The binder covered a largely helical surface of a secreted Mycobacterium protein, where exposed hydrophobic side chains lay among polar and charged ones. The binder was a nanobody, and both chains are numbered sequentially as shown, without an antibody numbering scheme.

Target sequence: MTTIKVLRAAALGVLAANMTLLASTPVDAGPPDWCTSVTAPDNQLTPCYRSYTLGQSWARQAFLHETTSVGKRPRDVIGTAQQAADFCRAGLLQVPSELRPDQRAFLMGCAEVLGGLAESHGIKW

Starting nanobody: QVQLQESGGGLVQAGGSLRLSCAASGSTSFLFASGWYRQAPGKEREFVATIALDGTTYYADSVKGRFTISRDNAKNTVYLQMNSLKPEDTAVYYCAVRPIVTPGSPESARYWGQGTQVTVSS

Structure prediction before any mutation:
Amino acid sequence: MTTIKVLRAAALGVLAANMTLLASTPVDAGPPDWCTSVTAPDNQLTPCYRSYTLGQSWARQAFLHETTSVGKRPRDVIGTAQQAADFCRAGLLQVPSELRPDQRAFLMGCAEVLGGLAESHGIKW
Amino acid sequence: QVQLQESGGGLVQAGGSLRLSCAASGSTSFLFASGWYRQAPGKEREFVATIALDGTTYYADSVKGRFTISRDNAKNTVYLQMNSLKPEDTAVYYCAVRPIVTPGSPESARYWGQGTQVTVSS
């Protein structure tokens, strides 16, 4: 049964718009085509890209906090797709409304980082 | 727990500059966002600027190009450089910080400073 990756994507998909990006995107792939990093010609960071990198940064720092300051093992933090989805949702809920985050971009950046962390710790979703 | 110490407010002529500081102490190594808000007499508190975990900055339209938010991580201090001040910038300025919250903490904690008065005279 191949539904584990689909269920992981489906669980994160309830929180994000694109389930396949969570399961198939490499850690260092960068943002998807719909989320360009800068505007031309003024080279300003797009709101989408800012939200994407914010999600990445939150995931790294929050995971670091849980595994060093709180002392949890990686498997206890992101051992399942549901735990990873809950982790990223907690981050999204923290973003001040004034920043008008692109929710899809935030969740994708967060999930991309957590996927790389899971892989580096031998955790399969 | 996070404690905030604001400084740098005062009276200044229109066109002048001030630099506000907000020093954070306590559990500050995991701050998600730090920012400034202001409240003029008889008005609602309004967003001024924020600097997020990744260094990205956001500004209210009314202050873009005049105000700059920055952070010194070594000092756990956030600054608001206010240039080209106008009488409409007169307000109590509040520092606010948001620590990182993980699952099991469904409400976001946000800590506020006591506020510092900025008065811009014509």

Every structure and outcome described here was computed, not measured.

In the starting model, CDR1 reached the target's His65 and a patch formed by Leu54, Trp58, Gln94, Val95 and Pro96. CDR2 lay along the target helix from Arg50 to Gln61 and also touched Leu99. CDR3 ran from the target's Pro96 and Gln94 across Trp58 to Glu66, Phe87 and Ala90, while the framework met target Glu98. Each round altered the current lead, initially this starting design, and was compared with it.

## Round 1: F32M + T57L

F32M + T57L left the predicted affinity essentially unchanged. In CDR1, the binder's Phe32 had rested against target Leu54, Trp58, Gln94, Val95 and Pro96, whereas methionine kept only Trp58 and Gln94. Binder position 57, in CDR2, made no lasting contact as threonine or leucine. New interactions elsewhere, including a salt bridge from binder Arg110 to target Glu98, may have offset the loss of the ring. The starting design remained the current lead.

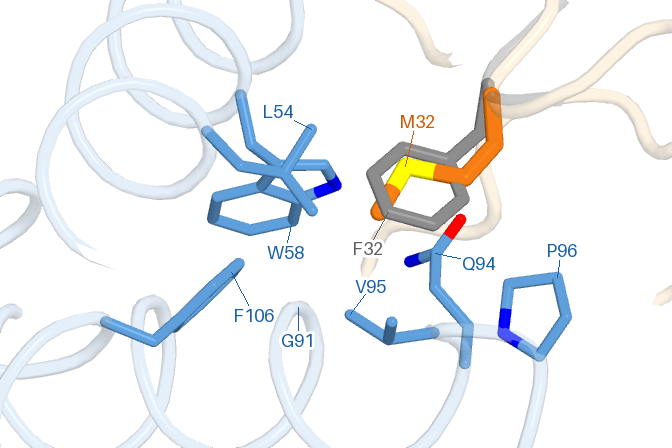
F32M is shown with the old side chain in gray, the new one in orange and target residues, including Leu54, Trp58, Gln94 and Pro96, in blue. In every panel, a dashed line is a polar contact in that particular model; some don't hold up in repeat predictions, and the text doesn't count them.

## Round 2: S108P

S108P came out ahead in the prediction and was carried forward. The binder's Ser108, in CDR3, had only grazed target Gln94, and proline did not engage the target, while binder Leu53 lost its contact with target Ser57. The contacts therefore did not explain the gain. Proline restricts the backbone, so it may have steadied the loop.

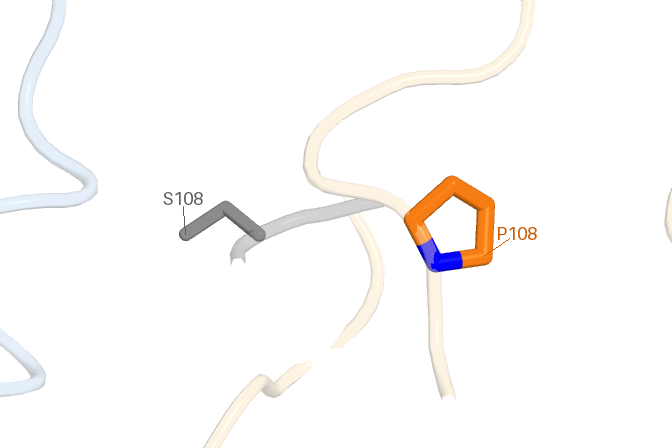
S108P is shown with the old binder laid onto the new pose and no target residue close enough to draw.

## Round 3: R98I + V101G + P103V

With R98I + V101G + P103V, all in CDR3, the calculation showed no clear preference, and the current lead was kept. Isoleucine at binder position 98 touched target Pro96 as arginine had. Gly101 of the binder gave up valine's packing against target Gln94 but kept the hydrogen bond to it, which came from the backbone and needed no side chain. Binder Pro103 had covered target Asp86, Phe87 and Ala90, of which valine retained only Asp86. New contacts from binder Tyr37 and Arg110 to target Glu98 possibly compensated.

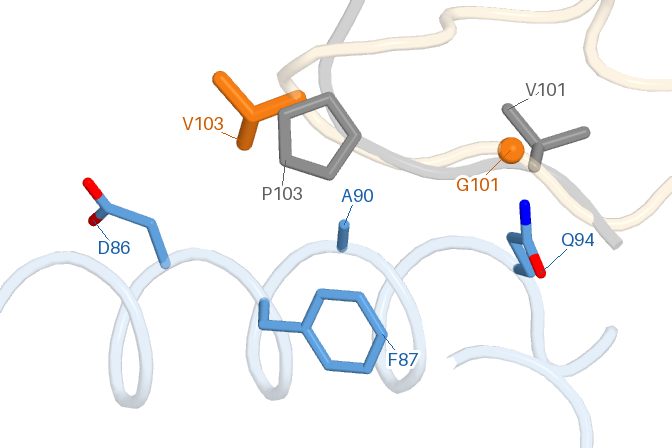
P103V and V101G are shown near target Asp86, Phe87, Ala90 and Gln94.

## Round 4: Y58V

The calculation favored Y58V, which joined the current lead. Tyrosine and valine at this CDR2 position both leaned on target Leu99, and binder Leu53 regained its contact with target Ser57. A compact aliphatic group evidently sufficed beside the leucine and may have let CDR2 settle more easily, although the contacts changed too little to establish a cause.

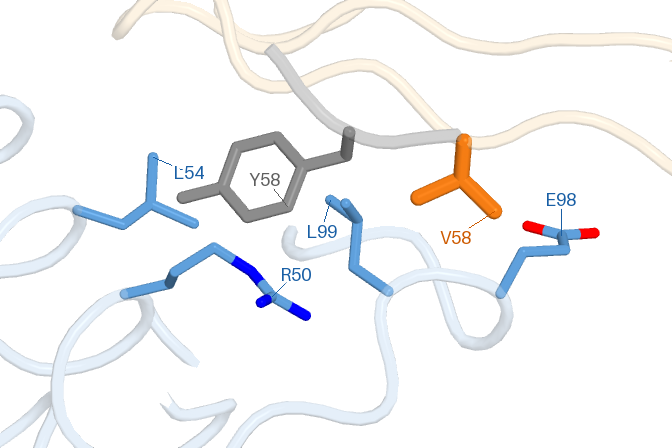
Y58V is shown with target Arg50, Leu54, Glu98 and Leu99.

## Round 5: D54N + S105Y

D54N + S105Y was expected to enhance affinity greatly, and both substitutions were carried forward. In the current lead, CDR2's Asp54 had simply rested on target Leu54. Asparagine kept that contact, lay against target Thr53, and formed hydrogen bonds to Thr53 and to the backbone of target Arg50. Unlike a carboxylate, its amide can donate a hydrogen bond to a backbone carbonyl, and it is less costly to bury beside a leucine.

In CDR3, the binder's Ser105 had been unengaged, whereas tyrosine reached target His65, Ser69 and Val70. Both substitutions added contacts, so neither could be credited alone.

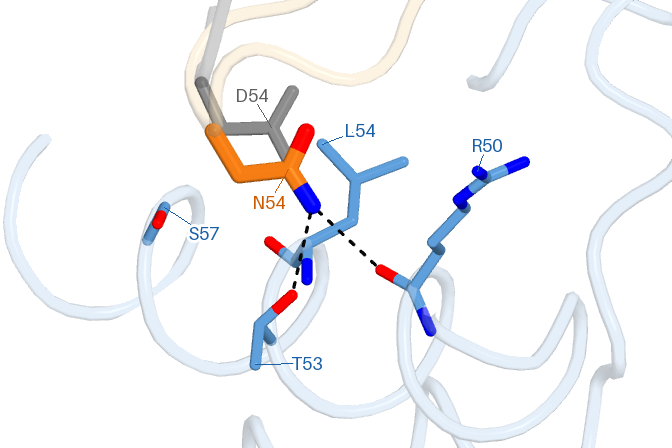
D54N is shown beside target Arg50, Thr53, Leu54 and Ser57.

## Round 6: F30M + T56W + Y105N

F30M + T56W + Y105N was favored by the calculation and became the current lead. In CDR2, the binder's Thr56 had touched only target Arg50, but tryptophan spread over Pro47, Arg50, Ser51, Leu54 and Leu99. A broad indole ring suits such a site, since it can cover both hydrophobic side chains and the aliphatic part of an arginine.

In CDR1, methionine at position 30 exchanged phenylalanine's contacts with target Leu64 and His65 for one with Gln61. Binder Asn105 gave up the tyrosine's packing and only brushed target Glu66 and Val70. Tryptophan was the likeliest source of the gain, though this round alone could not separate the substitutions.

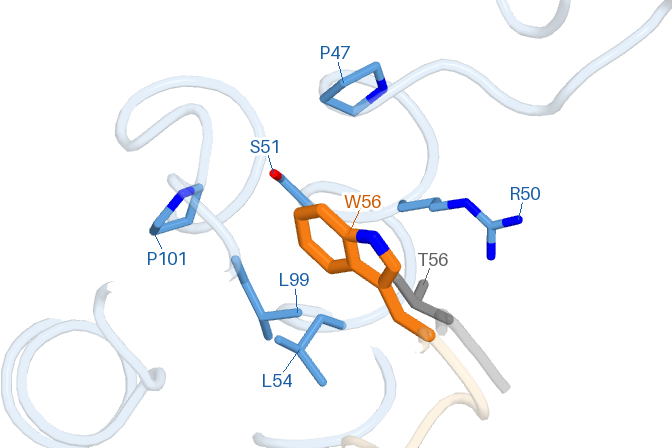
T56W is shown among target Pro47, Arg50, Ser51, Leu54 and Leu99.

## Round 7: V58A

V58A came out level in the prediction and was not kept. The binder's Val58 had sat against target Leu99, while alanine only skimmed Glu98 and Leu99. Binder Tyr37 lost its hydrogen bond to target Glu98, and binder Trp56 gained a contact with target Pro101. With valine ahead of tyrosine and alanine matching valine, position 58 seemed to prefer a small side chain without depending much on its packing.

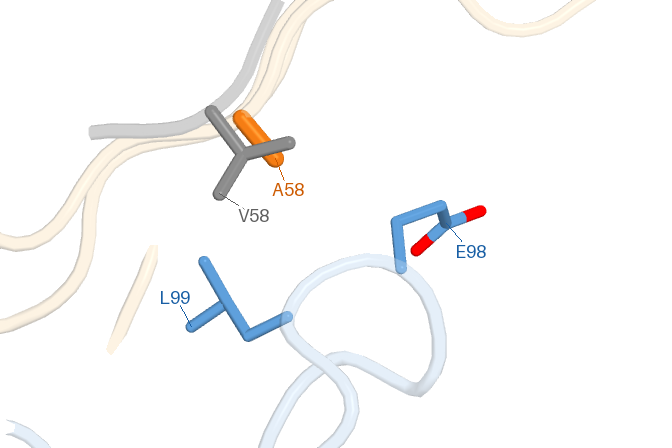
V58A is shown next to target Glu98 and Leu99.

## Round 8: L53S + N54L

L53S + N54L was expected to reduce affinity, so the current lead stood. Serine at binder position 53 replaced leucine's packing against target Ser57 and Gln61 with hydrogen bonds to both. Leucine at binder position 54 touched target Thr53 and Ser57, but could not reproduce asparagine's hydrogen bonds to Thr53 and the Arg50 backbone, and it lost the contact with target Leu54. Binder Trp56 also slipped off target Pro47. Losing the amide was a plausible cause, although it was not tested separately.

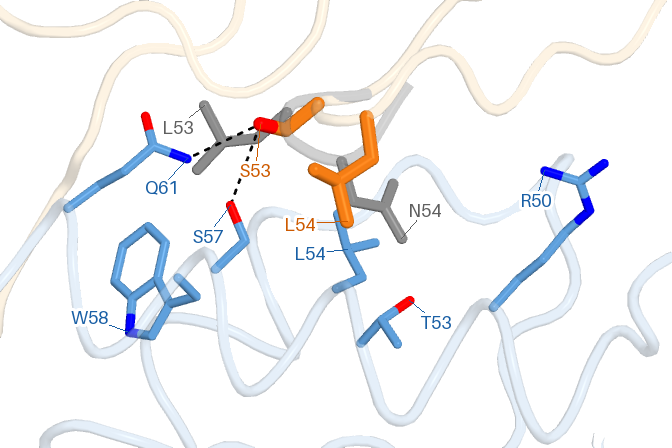
N54L and L53S are shown along target Arg50, Thr53, Leu54, Ser57 and Gln61.

## Round 9: N105P

The calculation was indifferent to N105P, and asparagine stayed. This CDR3 residue went from a marginal approach to target Glu66 and Val70 to no persistent contact. The backbone hydrogen bond to target Gln94 passed from binder Val101 to Pro99, and binder Thr102 lost its contact with target Trp58 and its hydrogen bond to Glu66. The loop apparently tolerated some rearrangement, and Asn105 seemed to contribute little.

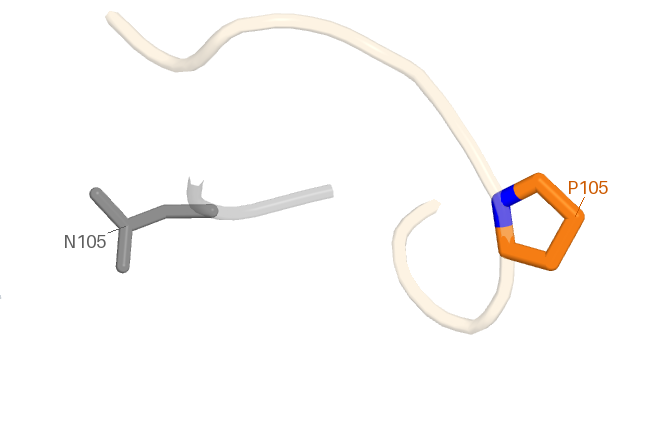
N105P is shown with the old binder laid onto the new pose and no target residue near enough to draw.

## Round 10: T28R + F32Y

T28R + F32Y, both in CDR1, made no appreciable difference to predicted affinity and was not adopted. The binder's Thr28 had bonded to target His65 through its backbone, and arginine both hydrogen-bonded to that histidine and lay against it. Binder Tyr32 kept phenylalanine's contacts with target Leu54, Trp58, Gln94 and Val95, lost Phe106, and added packing and a hydrogen bond at the backbone of Gly91. A buried hydroxyl must give up its bonds to water, which may explain why the new bond brought no net benefit.

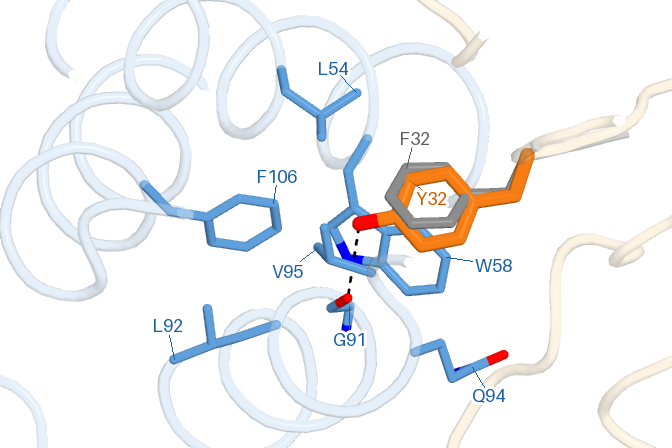
F32Y is shown with target Leu54, Trp58, Gly91, Gln94, Val95 and Phe106.

## Round 11: T28N + M30R + N54Y

T28N + M30R + N54Y fell far behind in the prediction and was discarded. The nanobody adopted a different pose, in which its CDR1 residues 28 and 30 no longer held target His65 and Gln61. Binder Tyr54 lay far from the asparagine's site at target Arg50 and Thr53, resting instead on Trp58, Ala62, His65 and Glu66, with hydrogen bonds to Glu66 and the Gln61 backbone. The ring may have been too large for the original site, but the CDR1 substitutions could also have driven the move.

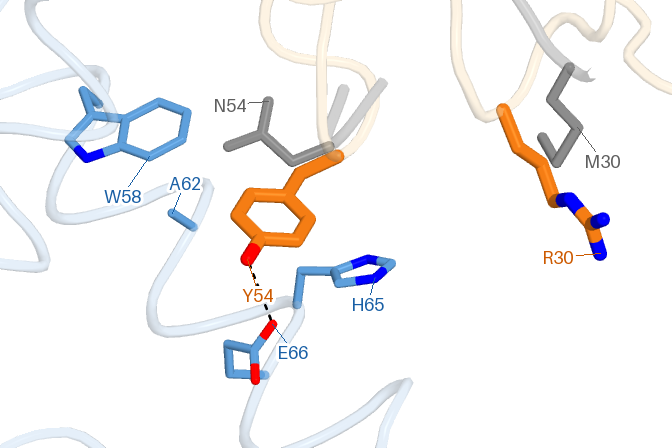
N54Y and M30R are shown with target Trp58, Ala62, His65 and Glu66, the old binder laid onto the new pose.

## Round 12: W56D

W56D was strongly disfavored by the calculation, and tryptophan was retained. Aspartate in the binder's CDR2 stayed against target Arg50 and formed a salt bridge with it, but abandoned Pro47, Ser51, Leu54 and Leu99. A charge pair exposed to water was probably a poor exchange for that much buried surface. New CDR3 contacts with target Ala62, His65 and Glu66 did not make up the difference.

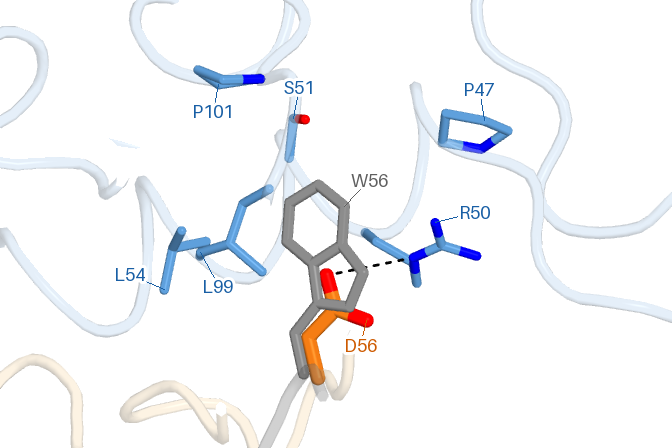
W56D is shown with target Pro47, Arg50, Ser51, Leu54 and Leu99.

## Round 13: W56T

W56T was expected to reduce affinity sharply and was not carried forward. The restored threonine touched only target Arg50, leaving the rest of the tryptophan's site uncovered, and a new hydrogen bond from binder Asn105 to target His65 did not compensate. This reversion isolated the binder's Trp56 as a major contributor. Since a neutral residue also fared poorly, the loss with aspartate probably reflected the missing ring more than the added charge.

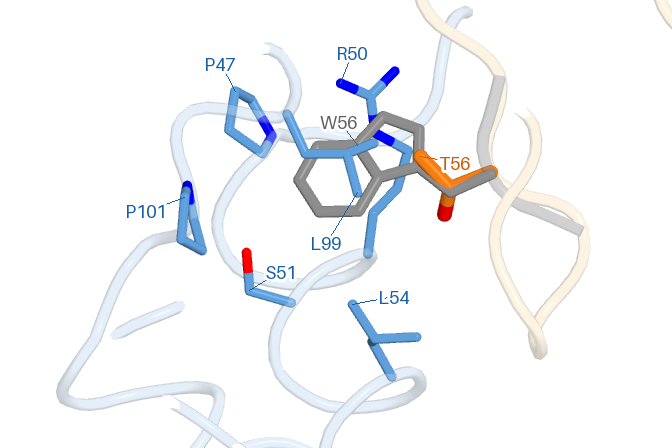
W56T is shown against target Pro47, Arg50, Ser51, Leu54 and Leu99.

## Round 14: L53A

L53A was neither favored nor disfavored, leaving the current lead in place. In CDR2, leucine had lain across target Ser57 and Gln61, whereas alanine made only glancing contact with them and with target Leu54. Small shifts elsewhere included a new contact between binder Ile100 and target His65. Leucine against these polar residues apparently added little, which also pointed toward N54L as the more costly substitution in round 8.

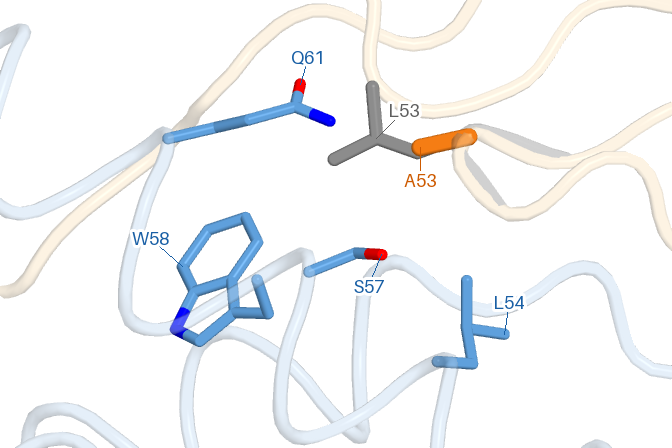
L53A is shown near target Leu54, Ser57, Trp58 and Gln61.

## Round 15: A33G + L53W

A33G + L53W came out well behind in the prediction and was dropped. Glycine in CDR1 removed the alanine's contact with target Pro96. Tryptophan at binder position 53 reached only target Ser57 and Gln61, as leucine had. CDR1 also loosened, with Ser29, Met30 and Phe32 losing target His65, Gln61 and Val95, respectively. Greater flexibility from glycine, crowding by tryptophan, or both could have been responsible.

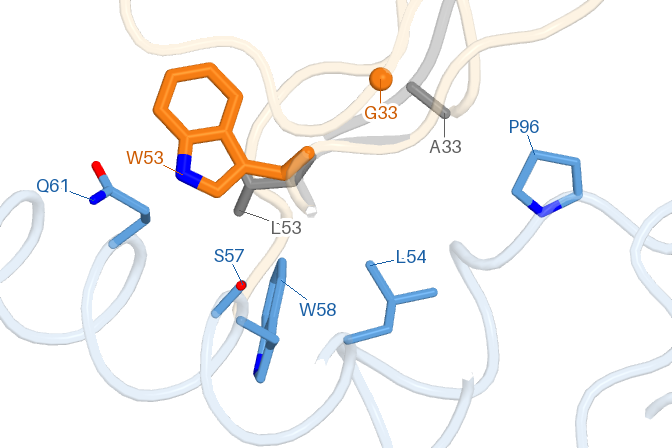
L53W and A33G are shown with target Ser57, Gln61 and Pro96.

## The overall lead and the target's preferences

The best design was the one from round 6, which differed from the start by F30M + D54N + T56W + Y58V + S105N + S108P. It came out far ahead of the starting nanobody in the prediction, with a confidently modelled interface.

Final nanobody: QVQLQESGGGLVQAGGSLRLSCAASGSTSMLFASGWYRQAPGKEREFVATIALNGWTVYADSVKGRFTISRDNAKNTVYLQMNSLKPEDTAVYYCAVRPIVTPGNPEPARYWGQGTQVTVSS

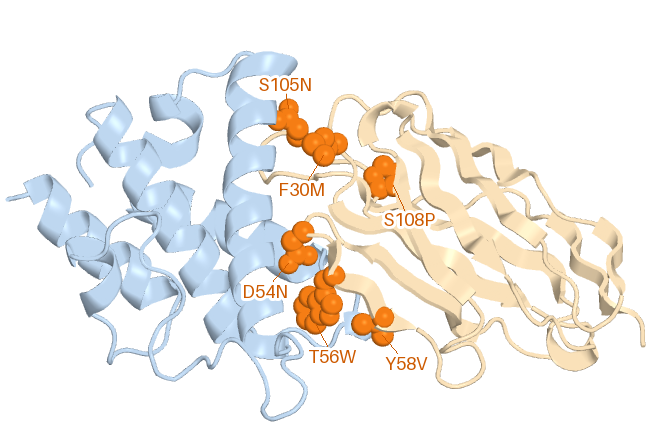
The whole final complex is shown with the target in pale blue, the binder in pale orange and the side chains that differ from the start as orange spheres.

Most clearly, the predictions favored a large aromatic residue at binder position 56, covering target Pro47, Arg50, Ser51, Leu54 and Leu99. Small polar replacements were strongly disfavored, even with a salt bridge. Beside it, they appeared to favor asparagine at binder position 54, bonding to target Thr53 and the Arg50 backbone, although this was never varied alone. They also preferred a small aliphatic residue to tyrosine at position 58, and proline to serine at 108.

The binder's Phe32 and Ile100 covered the region around target Trp58, with methionine or tyrosine tolerated at 32 in the combinations tried. CDR3 consistently offered a backbone hydrogen bond to target Gln94, and its Thr102 and Pro103 covered target Phe87. Binder position 53 accepted leucine or alanine, and 105 accepted asparagine or proline.

The predictions argued against shrinking Trp56 and against combinations that put leucine or tyrosine in place of the binder's Asn54 or paired tryptophan at 53 with glycine at 33. Overall, they favored broad hydrophobic cover of the target's Leu54 and Leu99 patch, with a neutral hydrogen-bonding side chain at its edge.